# Side-chain substitutions in a nanobody against a Photobacterium metal-binding protein

A glutamine projects from a helix of the target, a metal-binding protein from Photobacterium, placing a polar amide among aliphatic and acidic side chains. The nanobody studied here is modelled against this mixed surface.

Target sequence: MNTFHAHDILNLLIESDTPYTLATLKTEVVDKFGADATFYTCKLKDLSIEQLLQFFVEKNKVTINDDIVTANIANMCHH

Starting nanobody: QVQLQESGGGLVQPGGSLRLSCAASGDISGFQMLGWYRQSPGKQRELVATIIGRSFTNHVYSVKGRFTISRENAKNAWYLQMNSLKPEDTGVYYCHAIKNEDNQSWGQGTQVTVSS

Predicted starting complex, target first:
Amino acid sequence: MNTFHAHDILNLLIESDTPYTLATLKTEVVDKFGADATFYTCKLKDLSIEQLLQFFVEKNKVTINDDIVTANIANMCHH
Amino acid sequence: QVQLQESGGGLVQPGGSLRLSCAASGDISGFQMLGWYRQSPGKQRELVATIIGRSFTNHVYSVKGRFTISRENAKNAWYLQMNSLKPEDTGVYYCHAIKNEDNQSWGQGTQVTVSS
């Protein structure tokens, strides 16, 4: 099973010159990590990209507005 | 801030269908996440389905292909269409919403019973 750290997704968002929508982010994640990739955090494992996005919204790691996904850099830096 | 009210639960035979509705007291168009959870007797509340943003949906494996979450912003409502119901789907179903700044709202719950 291909599993990746949740921060890899935050890095995609931070490093992009153009905003991701949910749709374009899902496409990029499938292309880069594989359709069956899972993600982990310190406390959680085996997350799908959808479950990871749910976690990020719950923890205010991302903001989703009009389907545009933005990483909340201040929250990542403050731990 | 936003009050949530579920409706549409009831008693249904295995293989039957129900449609749950969640009505919000205010505008949901800007909410980041809308969802449905359920709780069976003696178990913890578990995720069933979510809408992330306007249309990006997630369904847990046990309901995939049978349940469909949808939203209707004009009515400040979202729905769970439940088809091919099984006894293990029995439980109290709660709607859930996440607004900006980590505010969460829960409904009071509606009973779904799948029994012969």

Every structure is computed and every outcome comes from comparing predicted interfaces, so nothing here is measured. Numbering runs sequentially along each chain and follows no antibody scheme.

That glutamine, target Gln54, starts out hydrogen-bonded to binder Tyr37 and in contact with binder Met33. Around it, the nanobody's CDR1 reaches target Val57, Thr63 and Ile64, CDR2 covers target Leu22, Lys26, Glu50 and Asp67, and CDR3 meets target Val57 and Glu58.

## 1. T50N

T50N is predicted to render the nanobody less potent at binding the target. Thr50, in the binder's CDR2, only grazes target Gln54, and the asparagine variant cannot be placed reliably. Trading a methyl-bearing side chain for a more polar amide may be unfavorable here. The starting design remains the incumbent.

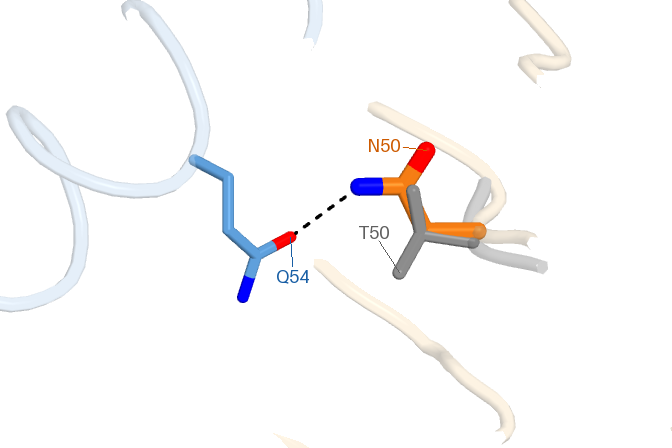
T50N beside target Gln54, with the old side chain in gray, the new one in orange and the target in blue. In every panel, a dashed line is a polar contact in that particular model; the text goes by what most predictions agree on, which may be fewer bonds.

## 2. I52S/T57L

If I52S/T57L is engineered into the binder, the target is expected to find it a far looser partner. In CDR2, Ile52 rests on target Leu22 while Thr57 hardly reaches target Glu50. The variant has no dependable binding geometry. Losing the hydrophobic isoleucine is a plausible cause, but the two substitutions cannot be separated, and both are dropped.

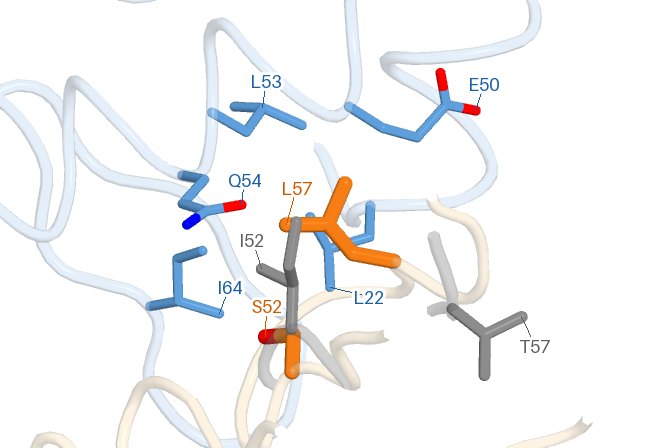
I52S/T57L laid onto the earlier pose, near target Leu22, Glu50, Leu53, Gln54 and Ile64.

## 3. G53E

Once G53E is made, the modelled grip is far looser than the incumbent's. Gly53 of CDR2 lightly brushes target Leu22, Ile64 and Asp67, and with glutamate no convincing complex forms. There is probably little room for a side chain, or the loop may need glycine's backbone freedom. Glycine stays.

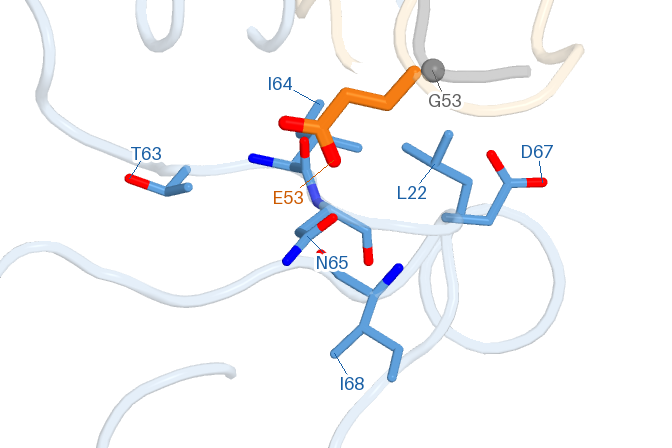
G53E laid onto the earlier pose, among target residues including Leu22, Ile64 and Asp67.

## 4. M33S/I98R

What M33S/I98R produces is much tighter predicted binding. In CDR1, Met33 lies against target Gln54 and Val57, which the smaller serine only skims. In CDR3, Ile98 contacts target Val57 and Glu58, whereas arginine lies along Val57 and hydrogen-bonds to its backbone. Binder Ile52 also gains contact with target Ile64.

Less bulk at position 33 may let the nanobody settle closer, and the new hydrogen bond may help, but neither substitution can be credited alone. The pair is carried forward as the new incumbent.

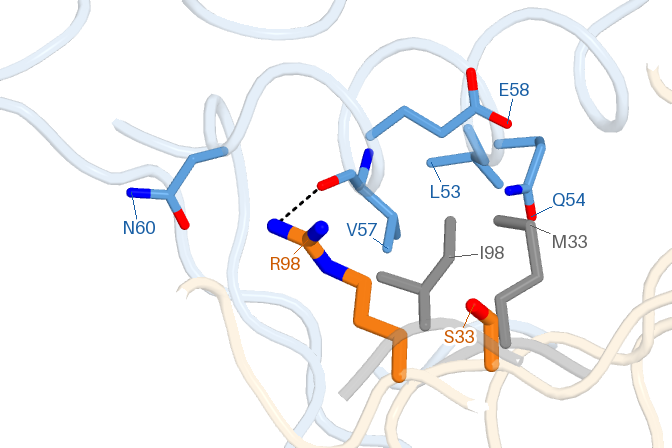
M33S/I98R with target Leu53, Gln54, Val57, Glu58 and Asn60.

## 5. T50Q

The T50Q variant, set against the incumbent, is computed to be a much weaker binder. Binder Thr50 now both touches and hydrogen-bonds to target Gln54, while glutamine leaves the docking uncertain. Its longer side chain may carry the amide to a spot where no partner compensates for the water it sheds. Threonine is kept.

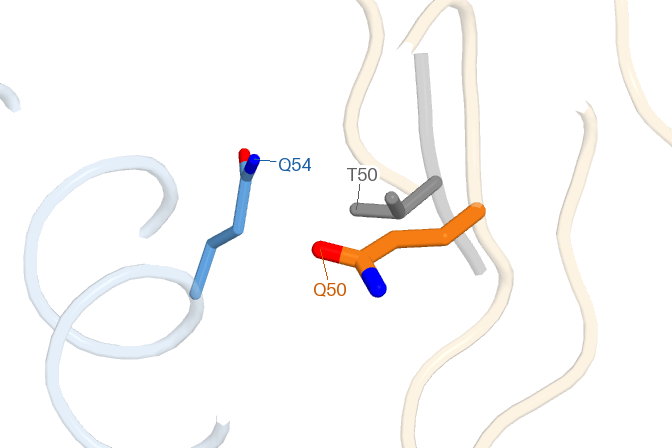
T50Q next to target Gln54.

## 6. Q32L

For Q32L, the predicted verdict is a large loss. Gln32 of CDR1 lies on target strand residues Thr63 and Ile64 and hydrogen-bonds to the Ile64 backbone. Leucine's side chain cannot make that bond, and the variant finds no trustworthy pose. This suggests that the amide anchors the loop to the strand, and Gln32 stays.

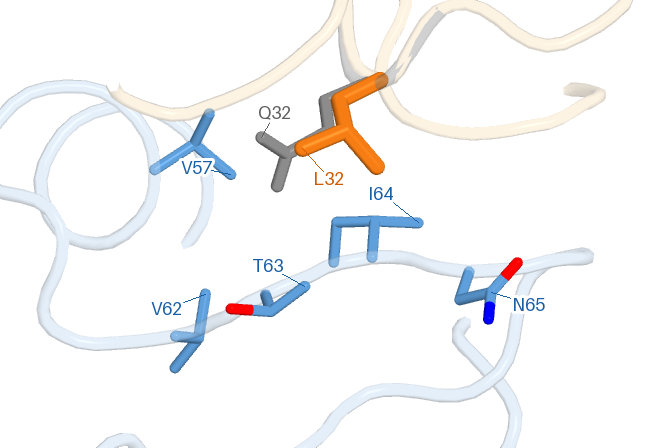
Q32L laid onto the earlier pose, with target Val57 and Val62 through Asn65.

## 7. R54N

R54N leaves the binder's predicted potency about the same. Arg54 of CDR2 contacts target loop residues Asp66 and Asp67, forming a salt bridge with the former and a hydrogen bond from its own backbone to the latter. Asparagine gives up Asp66, keeps the Asp67 interactions and adds a side-chain hydrogen bond there. The exchange appears to balance, and the incumbent retains arginine.

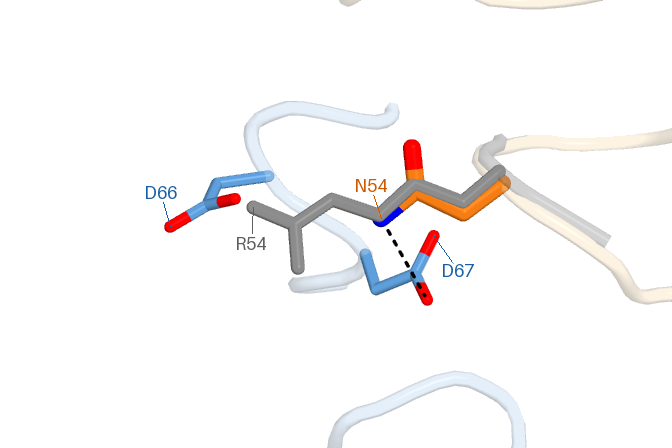
R54N with target Asp66 and Asp67.

## 8. R98L

With R98L built in, the target is expected to find the nanobody a tighter partner. Binder Arg98 loses its hydrogen bond to the backbone of target Val57, and leucine makes only glancing contact with Val57 and Glu58. The gains appear in CDR1, where Gln32 now meets target Val57 and Ser33 hydrogen-bonds to target Gln54. A shorter residue in CDR3 may allow the neighboring loop to seat better. Leu98 joins the incumbent.

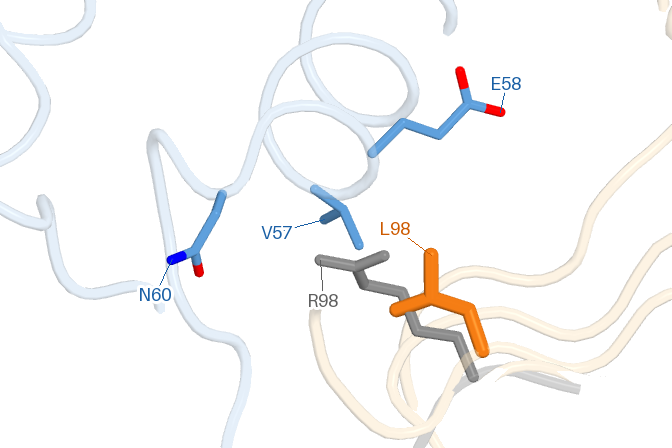
R98L with target Val57, Glu58 and Asn60.

## 9. Q32N/I52L

Once Q32N/I52L is made, the binder is predicted to hold the target far more loosely. Binder Gln32 spans target Val57, Thr63 and Ile64, and binder Ile52 nestles among target Leu22, Leu53, Gln54 and Ile64. Both substitutions are conservative, yet no reliable complex emerges. Asparagine may fall short of the strand backbone, or leucine's different branching may fit poorly. Neither is adopted.

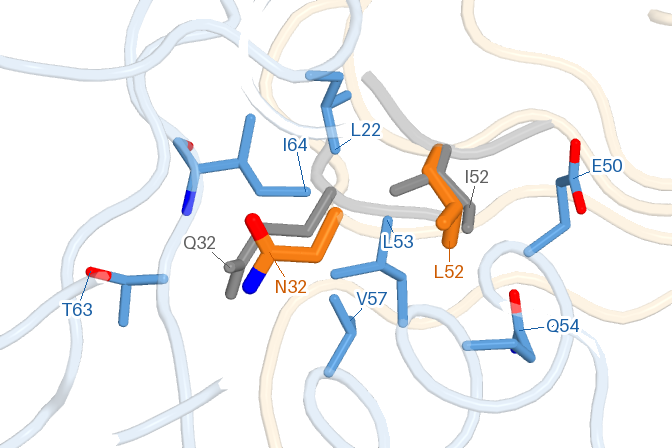
Q32N/I52L with target residues including Leu22, Leu53, Gln54, Val57, Thr63 and Ile64.

## 10. T50L

What T50L produces is essentially unaltered binding in the prediction. Leucine forfeits threonine's hydrogen bond to target Gln54 but lies across target Glu50, Gln51 and Gln54. In the binder's framework, Tyr37 switches its hydrogen bond from target Glu58 to Gln54, and Leu47 shifts from target Gln54 to Gln51. Binder Ile52 gains target Glu50, while binder Gln32 loses target Thr63.

Broader packing and a replacement partner for Gln54 seem to offset the losses, so extra size is tolerable here. The incumbent keeps Thr50.

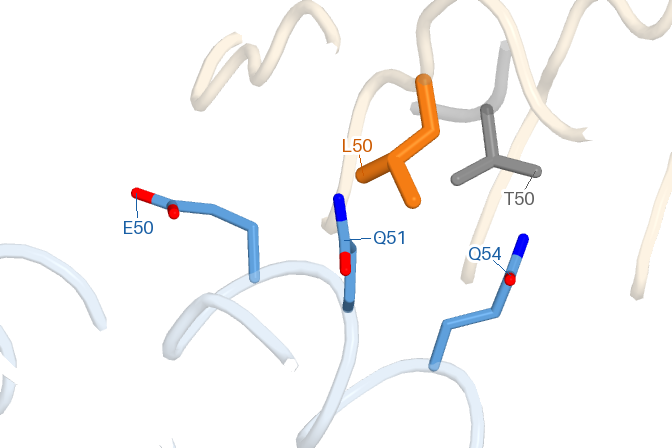
T50L with target Glu50, Gln51 and Gln54.

## 11. N58L

Set against the incumbent, the N58L variant is a far weaker binder by prediction. Asn58 of CDR2 sits on target Glu50 and Gln51, whereas leucine contacts target Lys26, Glu50 and Leu53. Binder Tyr37, Leu47 and Ile52 pick up contacts, but binder Gln32 loses target Thr63 and Ile64, including the backbone hydrogen bond. Leucine may shift the nanobody at the expense of that strand anchor. Asparagine stays.

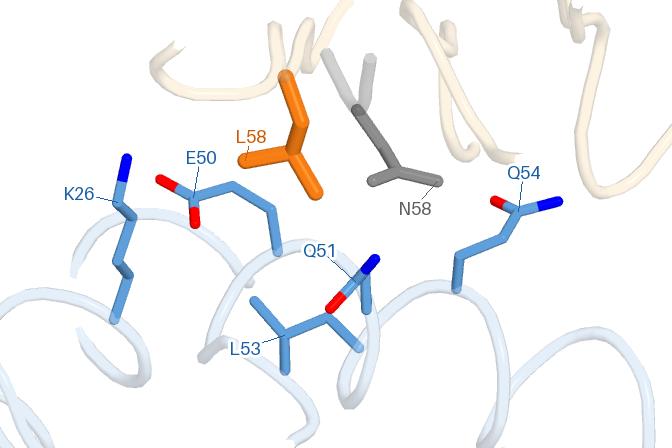
N58L with target Lys26, Glu50, Gln51, Leu53 and Gln54.

## 12. T50H

The computed verdict on T50H is a large loss. Binder Thr50 hydrogen-bonds to target Gln54, while the histidine variant has no well-defined pose and is set aside. Since leucine is tolerated and asparagine, glutamine and histidine are not, the likely difficulty is accommodating a larger polar group against this helix.

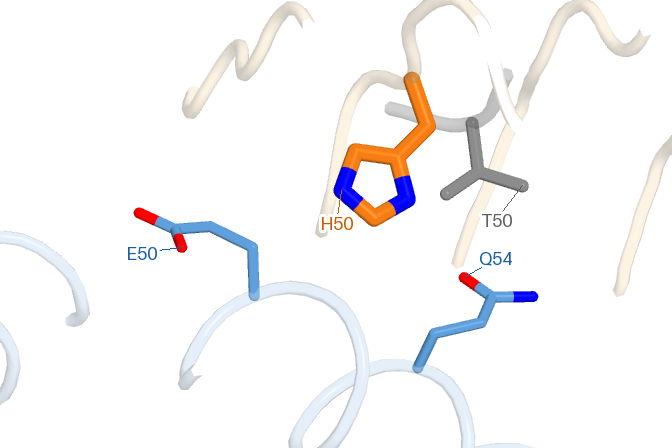
T50H with target Glu50 and Gln54.

## 13. N58Y

N58Y renders the binder far less potent in the prediction. Tyrosine touches the same target residues as asparagine, Glu50 and Gln51. Binder Leu98 gains contact with target Val57, and binder Leu47 loses target Gln54. These modest changes do not explain so large a drop. Asn58 is retained.

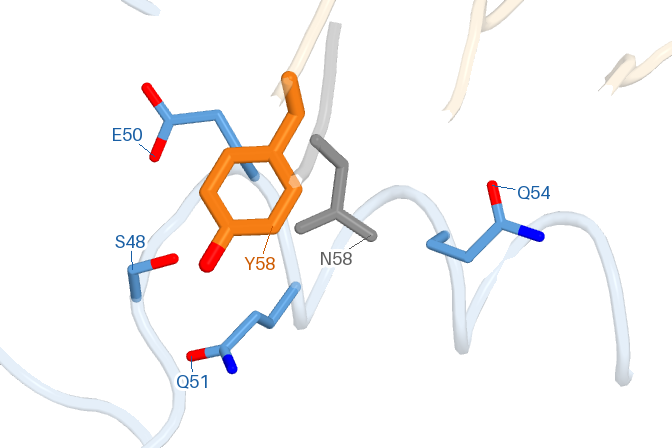
N58Y with target Ser48, Glu50, Gln51 and Gln54.

## 14. S33Y

If S33Y is introduced, the target is expected to find the binder a much looser partner. Binder Ser33 offers its compact hydroxyl to target Gln54, and the tyrosine variant cannot be docked with confidence. Tyrosine's hydroxyl sits beyond a rigid ring that probably crowds the helix. Serine stays.

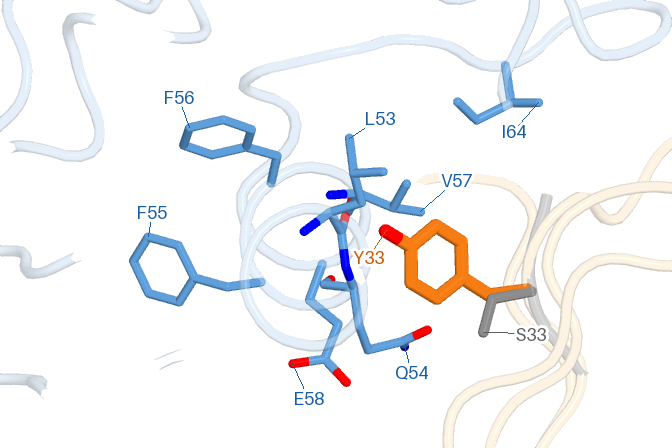
S33Y laid onto the earlier pose, with target Leu53 through Glu58 and Ile64.

## 15. F56M

Once F56M is made, the binder is predicted to grip more tightly than the incumbent does. Phe56 of CDR2 covers target Leu22, Lys26, Glu50 and Leu53, and methionine keeps all but Lys26. Nearby, binder Ile52 trades target Ile64 for Glu50. A flexible hydrophobic chain may follow this surface between helices better than a flat ring, though the contacts alone do not establish that. Met56 is carried forward.

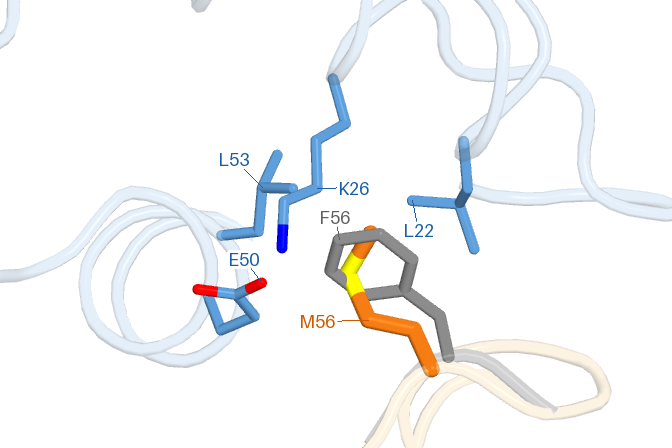
F56M with target Leu22, Lys26, Glu50 and Leu53.

## 16. I52R

What I52R produces is far weaker modelled binding. Binder Ile52 fits against target Leu22, Glu50, Leu53 and Gln54. With arginine the nanobody adopts a different pose, in which the new residue forms a salt bridge with target Glu28 and touches Asp31. The original leucine-lined patch probably cannot house a long, charged side chain. Isoleucine is kept.

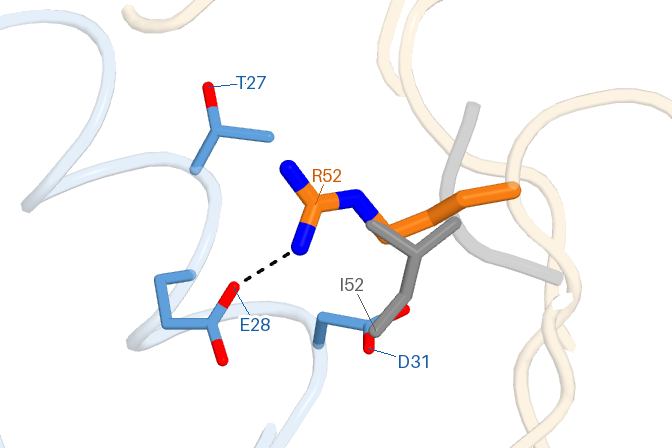
I52R with the old binder laid onto the new pose, beside target Thr27, Glu28 and Asp31.

## 17. G53S

Compared with the incumbent, G53S gives a much weaker predicted binder. Binder Gly53 still skims target Leu22, Ile64 and Asp67, and serine yields no credible pose. A small neutral residue fails as glutamate does, which points to space or backbone geometry more than charge. Glycine remains.

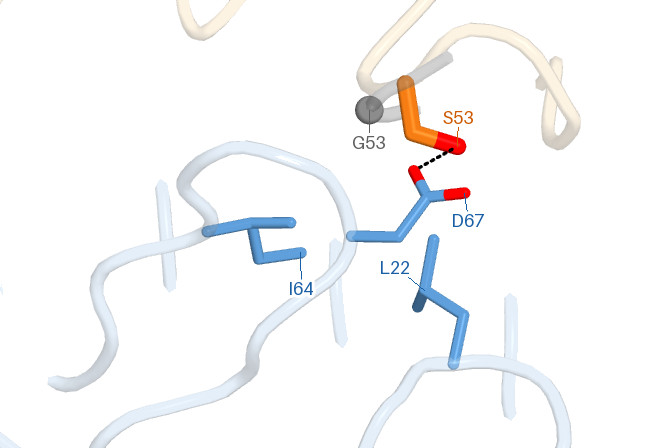
G53S with target Leu22, Ile64 and Asp67.

## 18. Q32M/G53I

For Q32M/G53I, the predicted verdict is a large loss. Methionine removes the binder amide that bonds to the backbone of target Ile64, and isoleucine adds bulk where glycine approaches target Leu22, Ile64 and Asp67. The complex is left uncertain. Either substitution could be responsible, and neither is kept.

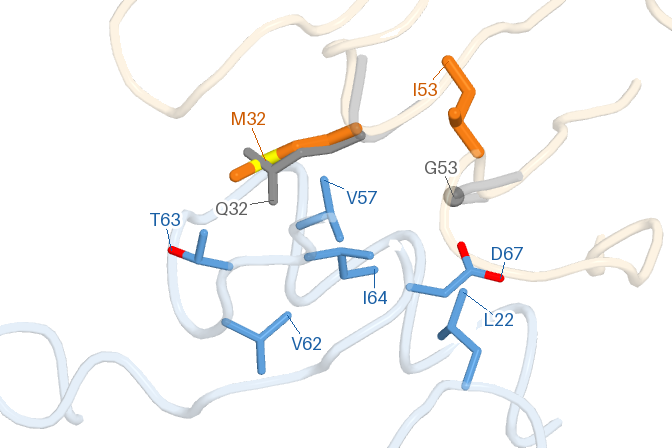
Q32M/G53I laid onto the earlier pose, with target Leu22, Val57, Val62, Thr63, Ile64 and Asp67.

## The resulting design and what the target favors

The best design is variant 15, which carries M33S/F56M/I98L relative to the start, with position 98 reached by way of arginine. It is predicted to bind far better than the starting nanobody, and its interface is modelled with confidence.

Final nanobody: QVQLQESGGGLVQPGGSLRLSCAASGDISGFQSLGWYRQSPGKQRELVATIIGRSMTNHVYSVKGRFTISRENAKNAWYLQMNSLKPEDTGVYYCHALKNEDNQSWGQGTQVTVSS

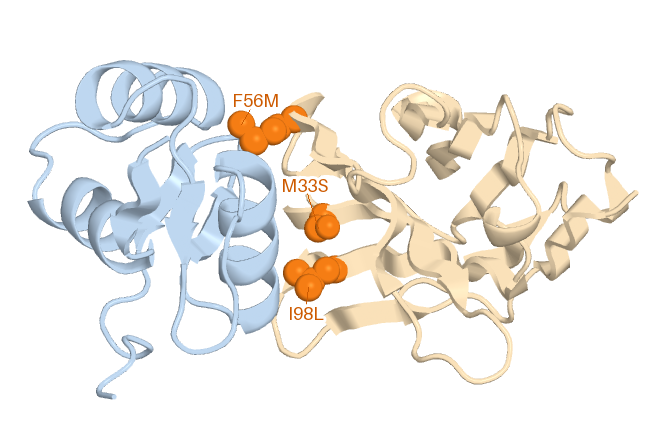
The whole final complex, with the target in pale blue, the binder in pale orange and the side chains that differ from the start as orange spheres.

The predictions favor compact hydrogen-bonding partners around target Gln54, supplied by binder Ser33 and Thr50. Leucine is an even trade at position 50, but larger polar residues there and tyrosine at 33 are disfavored. At the target strand they favor binder Gln32, whose amide reaches the Ile64 backbone. Every variant replacing it fares far worse, although only leucine is tested alone.

Over target Leu22 and Leu53, the preference is for hydrophobic binder residues, isoleucine at 52 and methionine at 56, with glycine kept at 53. Arginine at 52, a side chain at 53, and leucine or tyrosine in place of binder Asn58 are best avoided.

Beside target Val57 and Glu58, binder position 98 does better with leucine than arginine, supported by hydrogen bonds from binder Tyr37 to target Glu58 and from binder Glu101 to target Asn60. The target's acidic loop accepts either arginine or asparagine at binder position 54, so the salt bridge appears dispensable. Overall, the predictions favor close fit and well-placed neutral hydrogen bonds over added bulk or charge.